Mutations in an antibody Fv designed against an ArsR-type domain

The target is an HTH arsR-type domain-containing protein from Alphaproteobacteria: MGCRPSMGSSMQPITPLWEAAEATSVKLRAYAQRQRLMILINLLHGELSVHQLDDATHIGQPALSQQLAMLRSAQLVDSRREAKHVIYSLANDEVRNCVKQIETMFFTA

The starting Fv has these heavy and light variable domains: VH: EVQLLESGGGLVQPGGSLRLSCAASGLTLSKYMTTWVRQAPGKGLEWVSGISSRSGDTYYADSVKGRFTISRDNSKNTLYLQMNSLRAEDTAVYYCAKALYAASPLDYWGQGTLVTVSS VL: DIQMTQSPSSLSASVGDRVTITCRSSQGGRNSLAWYQQKPEKAPQSLIYAGDILQSGVPSRFSGSGSGTDFTLTISNLQPEDFATYYCQQSKNGLRTFGGGTKVEIK

This is the structural model for those sequences.
Amino acid sequence: MGCRPSMGSSMQPITPLWEAAEATSVKLRAYAQRQRLMILINLLHGELSVHQLDDATHIGQPALSQQLAMLRSAQLVDSRREAKHVIYSLANDEVRNCVKQIETMFFTA
Amino acid sequence: EVQLLESGGGLVQPGGSLRLSCAASGLTLSKYMTTWVRQAPGKGLEWVSGISSRSGDTYYADSVKGRFTISRDNSKNTLYLQMNSLRAEDTAVYYCAKALYAASPLDYWGQGTLVTVSS
Amino acid sequence: DIQMTQSPSSLSASVGDRVTITCRSSQGGRNSLAWYQQKPEKAPQSLIYAGDILQSGVPSRFSGSGSGTDFTLTISNLQPEDFATYYCQQSKNGLRTFGGGTKVEIK
């Protein structure tokens, strides 16, 4: 056992607070990117198609599709087909409240 | 500071045409969803038409579709409303307004220009 | 087009009163629901967006609520400067529709 980690002597115990902080950090990183914030703020104000999001954010393709995929994977947005369009919205009230607080605290208009 | 200044209103006979202008200063119109909203004397607000920020997609209320055309001249920073086949019910003050984001509320309005359609 | 039914069409109240204005939307959705205040001979001003978020500088006596198809603007502790006409508005798919308006008169 010549390569045993010294975890018990040099590492902090994994506590409930440590685990909650790590999980929370992962969730917060899903919000904390310029293009994703632009998308989320626009969706706070109403549902938009991919074309309308591109028009509003000026992100461009393929980056817009990549950011939308990341937001869907993080469960921050949902999409549905409505006629010929794919419509995006914030995933649920928890996400809506988070985006609302971000806008209120940091985006003044 | 930001200003939206409407012009081109006046008296016109039914079936006639007018073109309204909205000159913007202190902001670049093509960055915003911009709209025309009208208000008949003593009546409520009615959204008429909008144009999207970058792509220039146009939207119309059913009451004006086919008769009115919204457009934007980015080099003049001016929004237009071409109104054809005017009817008495088109009589209103016409406001130019903009939204910060595509679906957000209209957060800046001009003072309006009066259009009167009567014989 | 979205159909909006706003009530009442007018009301009278005293300074300090609490008043409630309602708006029913045929399509629903609080995220695209806004409230405007219009004073006589003036252009409207945005008051509330996304159903319940106050615009910057709007006093906290104004509040929005509601879900589904039914939405409410409440003014608590009515002040003389709140005499105005109030409109709801909903947007969807690039279209916007205003409610019929509610005139609030101070007794």

The site is largely helical. The heavy chain covers target Asp55 with CDR-H2 and the surface around target His45 with CDR-H3, while the light chain faces target Arg96, Lys100 and Glu103. Binder residues are marked heavy or light and numbered sequentially along each chain, not by an antibody scheme. All structures and binding effects are predictions rather than measurements, and may be mistaken.

The first trial changes heavy serine 53 to alanine in CDR-H2, where the serine hydrogen-bonds to target Asp55 through both hydroxyl and backbone. The predicted interaction with the target is essentially unaffected, and the starting design remains the current lead. Alanine keeps only the backbone bond, suggesting that the hydroxyl is dispensable.

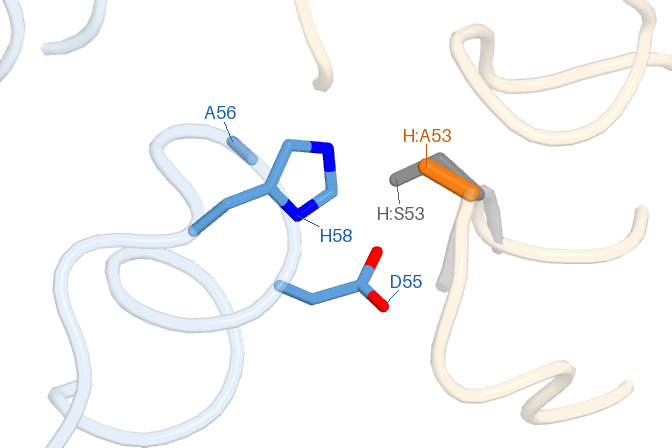
Heavy serine 53 to alanine, with the old side chain gray, the new one orange, and target Asp55, Ala56 and His58 blue. Only one of the repeated predictions is pictured each time, with dashes for its possible hydrogen bonds; the description keeps to bonds found in a majority of the models.

The next trial combines light aspartate 52 to leucine with light asparagine 93 to histidine. The aspartate, in CDR-L2, forms salt bridges with target Arg96 and Lys100; the asparagine, in CDR-L3, grazes target Gln52, Glu82 and Ile87. The variant is expected to lose much of its affinity and cannot be placed reliably on the target. Loss of the salt bridges is a plausible cause, although this trial does not separate the mutations.

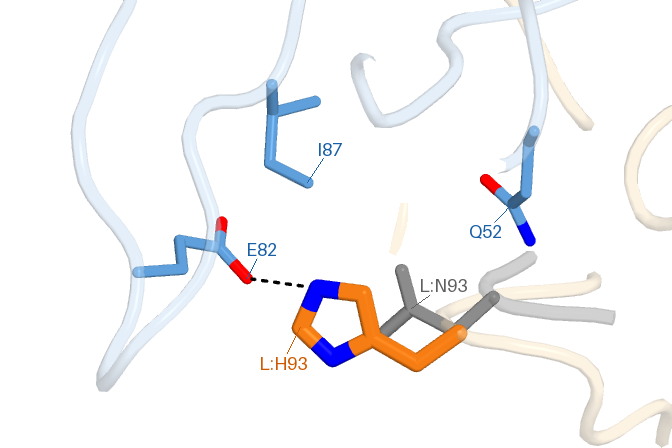
Light asparagine 93 to histidine, with target Gln52, Glu82 and Ile87.

Heavy serine 104 to tryptophan replaces a CDR-H3 residue that rests against target His45. Engineered into the current lead, the mutation greatly loosens modelled binding. No dependable complex emerges, perhaps because the indole ring needs far more room than serine occupies.

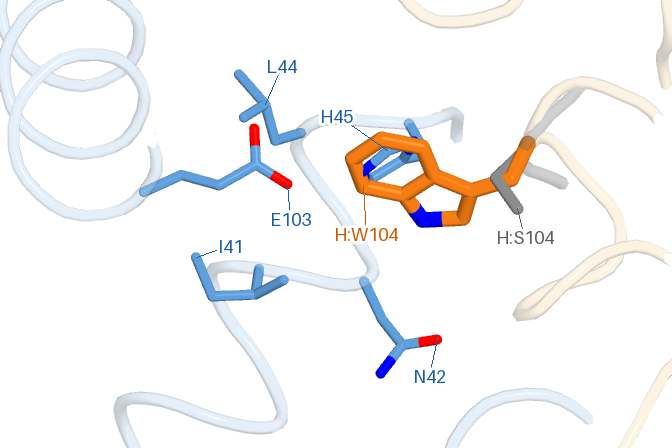
Heavy serine 104 to tryptophan, with target Ile41, Asn42, Leu44, His45 and Glu103.

Light isoleucine 53 to aspartate alters a CDR-L2 residue lying against target Leu44 and Lys100. As far as predicted binding goes, the mutation is highly detrimental, and its contacts cannot be assigned. Despite the nearby lysine, a short carboxylate probably cannot replace nonpolar packing and is costly to shield from water.

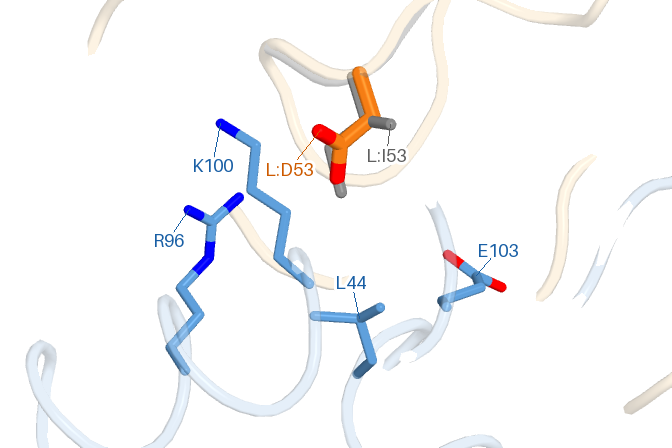
Light isoleucine 53 to aspartate, with target Leu44, Arg96, Lys100 and Glu103.

Heavy serine 53 to arginine returns to a hydrogen-bonding partner of target Asp55. With this mutation, computed binding gets much worse, leaving no trustworthy arrangement of the complex. Since alanine is tolerated, the likely problem is arginine's bulk or charge rather than the missing hydroxyl.

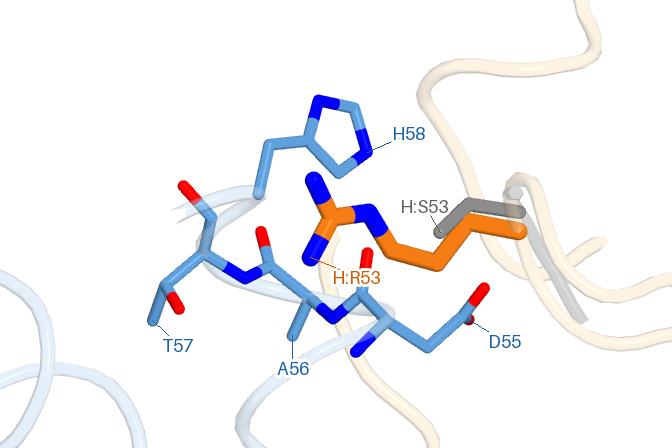
Heavy serine 53 to arginine, with target Asp55, Ala56, Thr57 and His58.

Light tyrosine 49 to arginine changes a framework residue that touches target His45 and Glu103 and hydrogen-bonds to the latter. The predicted interaction benefits, and this variant becomes the current lead. Arginine retains contact with target His45, adds a hydrogen bond to it, and forms a salt bridge with target Glu103, a charge pairing that plausibly explains the gain. Elsewhere, heavy Ser52 and Arg54 gain hydrogen bonds to target Asp55 and His58, respectively. Heavy Ala103 shifts from target Gly46 to His45, and light Ile53 no longer packs against target Leu44.

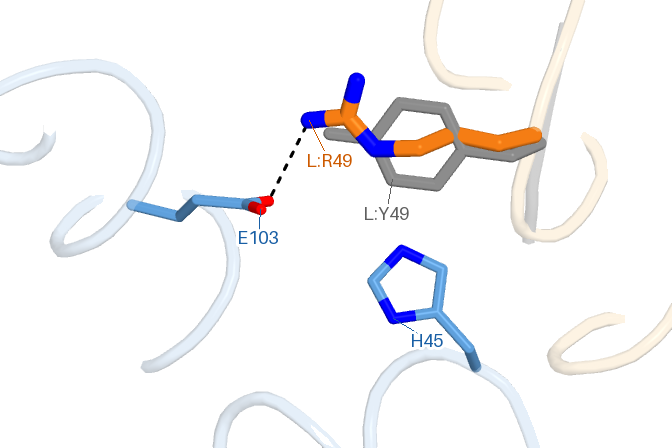
Light tyrosine 49 to arginine, with target His45 and Glu103.

On this background, light aspartate 52 to glutamine puts a longer amide in place of the acid paired with target Arg96 and Lys100. The variant is predicted to lose a great deal of affinity, and its binding geometry is uncertain. Glutamine can form hydrogen bonds, but these apparently cannot stand in for the salt bridges.

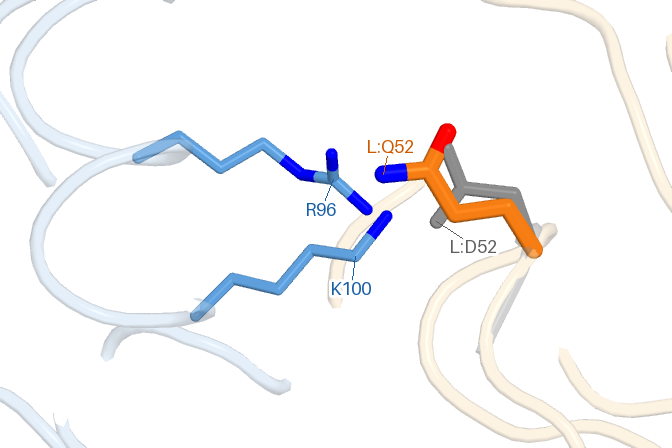
Light aspartate 52 to glutamine, with target Arg96 and Lys100.

Heavy serine 104 to tyrosine revisits the residue touching target His45. Introduced into the current lead, it loosens predicted binding and yields no reliable contacts. Together with the tryptophan result, this suggests that large aromatic rings fit poorly here.

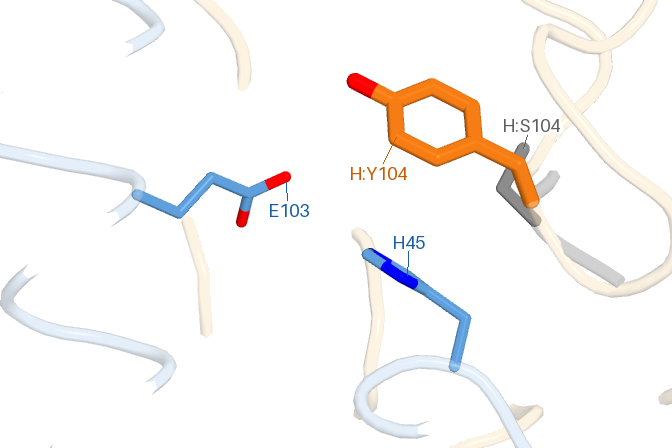
Heavy serine 104 to tyrosine, with target His45 and Glu103.

Light aspartate 52 to asparagine exchanges the partner of target Arg96 and Lys100 for an amide of nearly the same shape. For modelled binding, the mutation is strongly detrimental, and the Fv has no well-defined placement. Because size hardly changes, negative charge appears to be what matters, consistent with the glutamine and leucine variants.

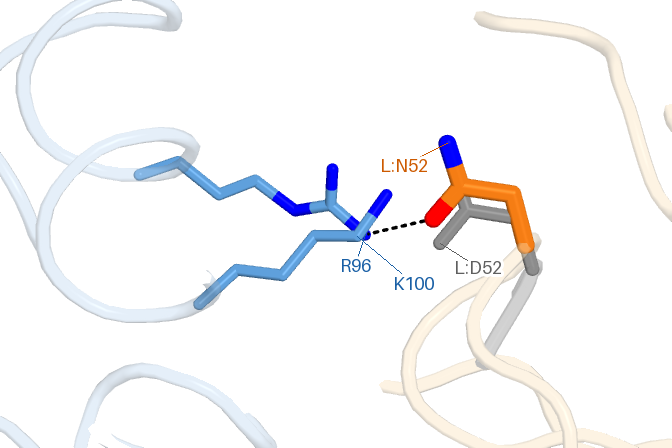
Light aspartate 52 to asparagine, with target Arg96 and Lys100.

Another trial pairs heavy serine 55 to tyrosine with light asparagine 31 to glycine. The CDR-H2 serine contacts target Asp55, bonding through side chain and backbone; the CDR-L1 asparagine touches target Leu44 and hydrogen-bonds to target Arg96. With this pair, predicted binding gets much better, and both mutations enter the current lead.

The tyrosine keeps the backbone bond, spreads across target His51, Asp54 and Asp55, and hydrogen-bonds to target Asp54. The glycine only skims target Leu44, His45 and Gly46. Heavy Ser53 gives up its side-chain bonds to target Asp55 and replaces heavy Arg54 in bonding to target His58, while heavy Asp57 comes near the like-charged target Asp55. The broader aromatic contact may drive the gain, but neither mutation can be credited alone.

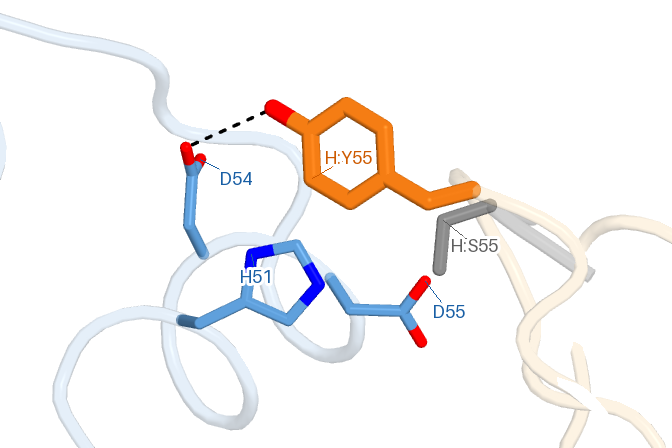
Heavy serine 55 to tyrosine, with target His51, Asp54 and Asp55.

Heavy serine 52 to aspartate changes a CDR-H2 residue that now hydrogen-bonds to target Asp55. The computed interaction suffers severely, and no credible bound structure results. Replacing a hydrogen-bond donor with a carboxylate probably sets two negative charges against each other.

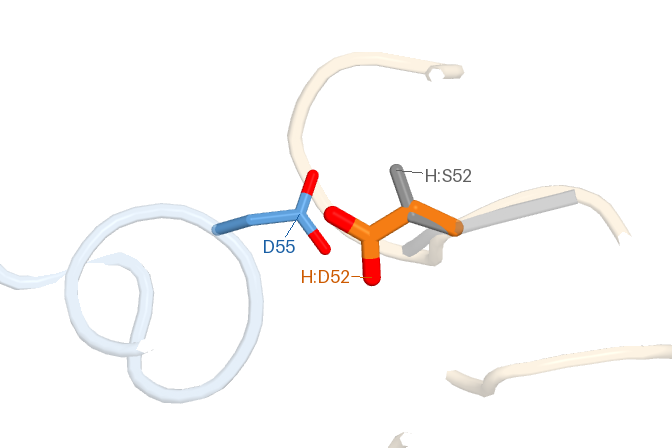
Heavy serine 52 to aspartate, with target Asp55.

Heavy tyrosine 55 to arginine replaces the ring lying across target His51, Asp54 and Asp55. This variant is expected to lose affinity. Arginine forms a salt bridge with target Asp54 and bonds to the backbone of target His51, but packs only against target His51 and Asp55. Several polar contacts appear elsewhere, while the losses include heavy Ala102's backbone bond to target Asn42 and heavy Ala103's contact with target His45. The ring's fit may be worth more than the added charge pairing, though the contacts do not settle this.

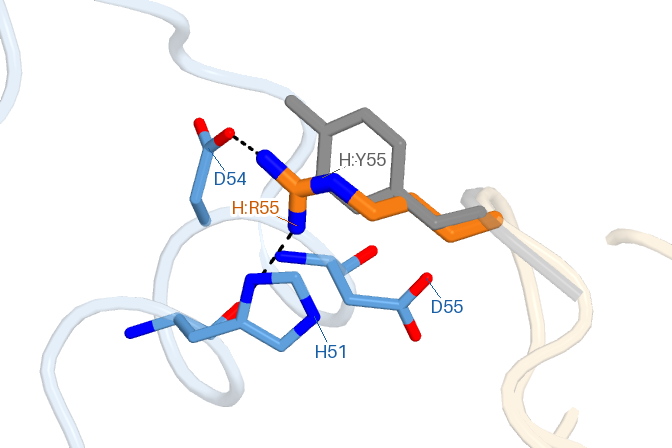
Heavy tyrosine 55 to arginine, with target His51, Asp54 and Asp55.

Heavy glycine 56 to tyrosine adds a ring at a CDR-H2 position that scarcely reaches target Asp55. Built into the current lead, the mutation roughly preserves predicted binding and is not retained. Tyrosine makes equally marginal contact, so it probably points away from the interface.

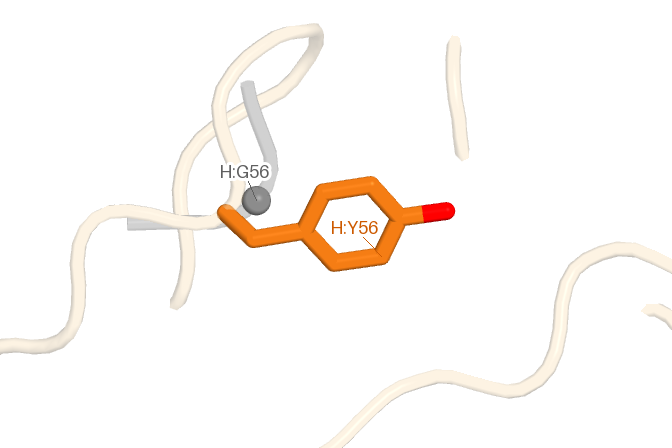
Heavy glycine 56 to tyrosine, with no target residue close enough to be drawn.

Heavy alanine 103 to histidine enlarges a CDR-H3 residue resting on target His45. In terms of computed binding, the mutation is about neutral, and alanine stays. Histidine only brushes target His45, Glu47 and Leu48, and heavy Ala102 loses its contacts with target Asn42 and Leu48. Light Lys92 is no longer near the like-charged target Arg80, which may offset those losses.

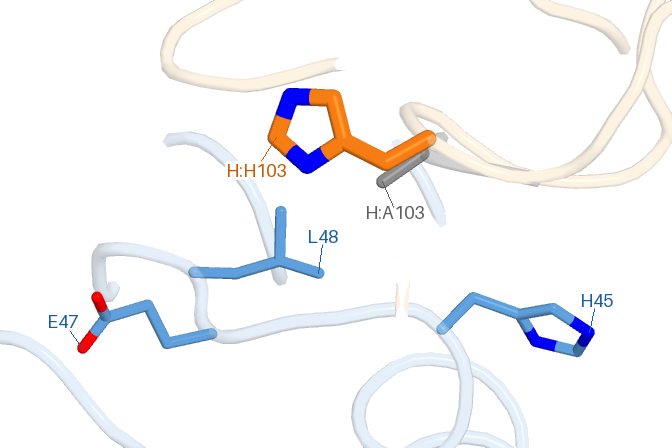
Heavy alanine 103 to histidine, with target His45, Glu47 and Leu48.

Light asparagine 93 to leucine changes a CDR-L3 residue now in faint contact with target Gln52 alone. Here, predicted binding gets better, and the variant becomes the current lead. Leucine nestles against target Glu47, Leu48, Gln52 and Ile87. Its backbone and heavy Tyr59 both hydrogen-bond to target Gln52, although heavy Ala102 loses its bond to target Asn42. Covering this partly nonpolar patch is the likely source of the gain.

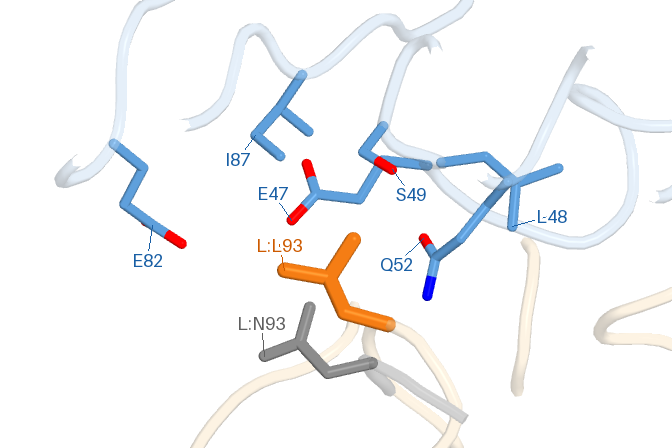
Light asparagine 93 to leucine, with target Glu47, Leu48, Ser49, Gln52, Glu82 and Ile87.

The best design overall, predicted to bind far better than the start, carries heavy Tyr55 and light Gly31, Arg49 and Leu93: VH: EVQLLESGGGLVQPGGSLRLSCAASGLTLSKYMTTWVRQAPGKGLEWVSGISSRYGDTYYADSVKGRFTISRDNSKNTLYLQMNSLRAEDTAVYYCAKALYAASPLDYWGQGTLVTVSS VL: DIQMTQSPSSLSASVGDRVTITCRSSQGGRGSLAWYQQKPEKAPQSLIRAGDILQSGVPSRFSGSGSGTDFTLTISNLQPEDFATYYCQQSKLGLRTFGGGTKVEIK

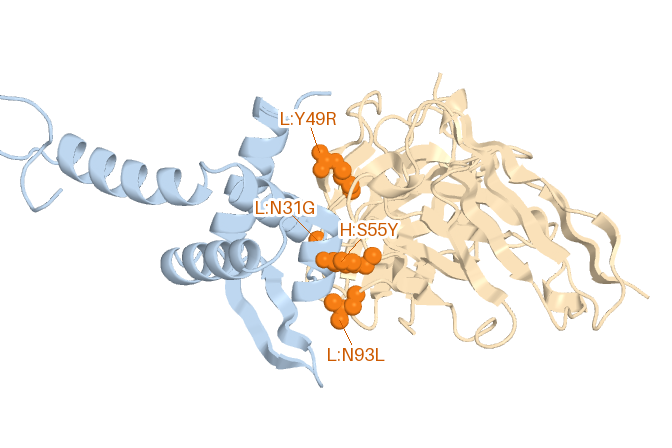
The final complex, with the target pale blue, the binder pale orange, and side chains that differ from the start as orange spheres.

On the light chain, the predictions favor complementary charges: aspartate at position 52 for target Arg96 and Lys100, and arginine at 49 for target Glu103. They also favor nonpolar side chains at light 53, against target Lys100, and light 93, against target Leu48 and Ile87. On the heavy chain, they favor hydrogen bonds to target Asp55 from heavy Ser52 and the CDR-H2 backbone, a small residue at heavy 53, and tyrosine at heavy 55, whose gain comes jointly with light Gly31. Heavy Tyr101 and the small residues following it cover the surface around target His45.

The predictions argue against neutralizing light Asp52, placing aspartate at heavy 52 or light 53, arginine at heavy 53 or 55, or a large aromatic ring at heavy 104. The larger side chains tried at heavy 56 and 103 bring no predicted advantage.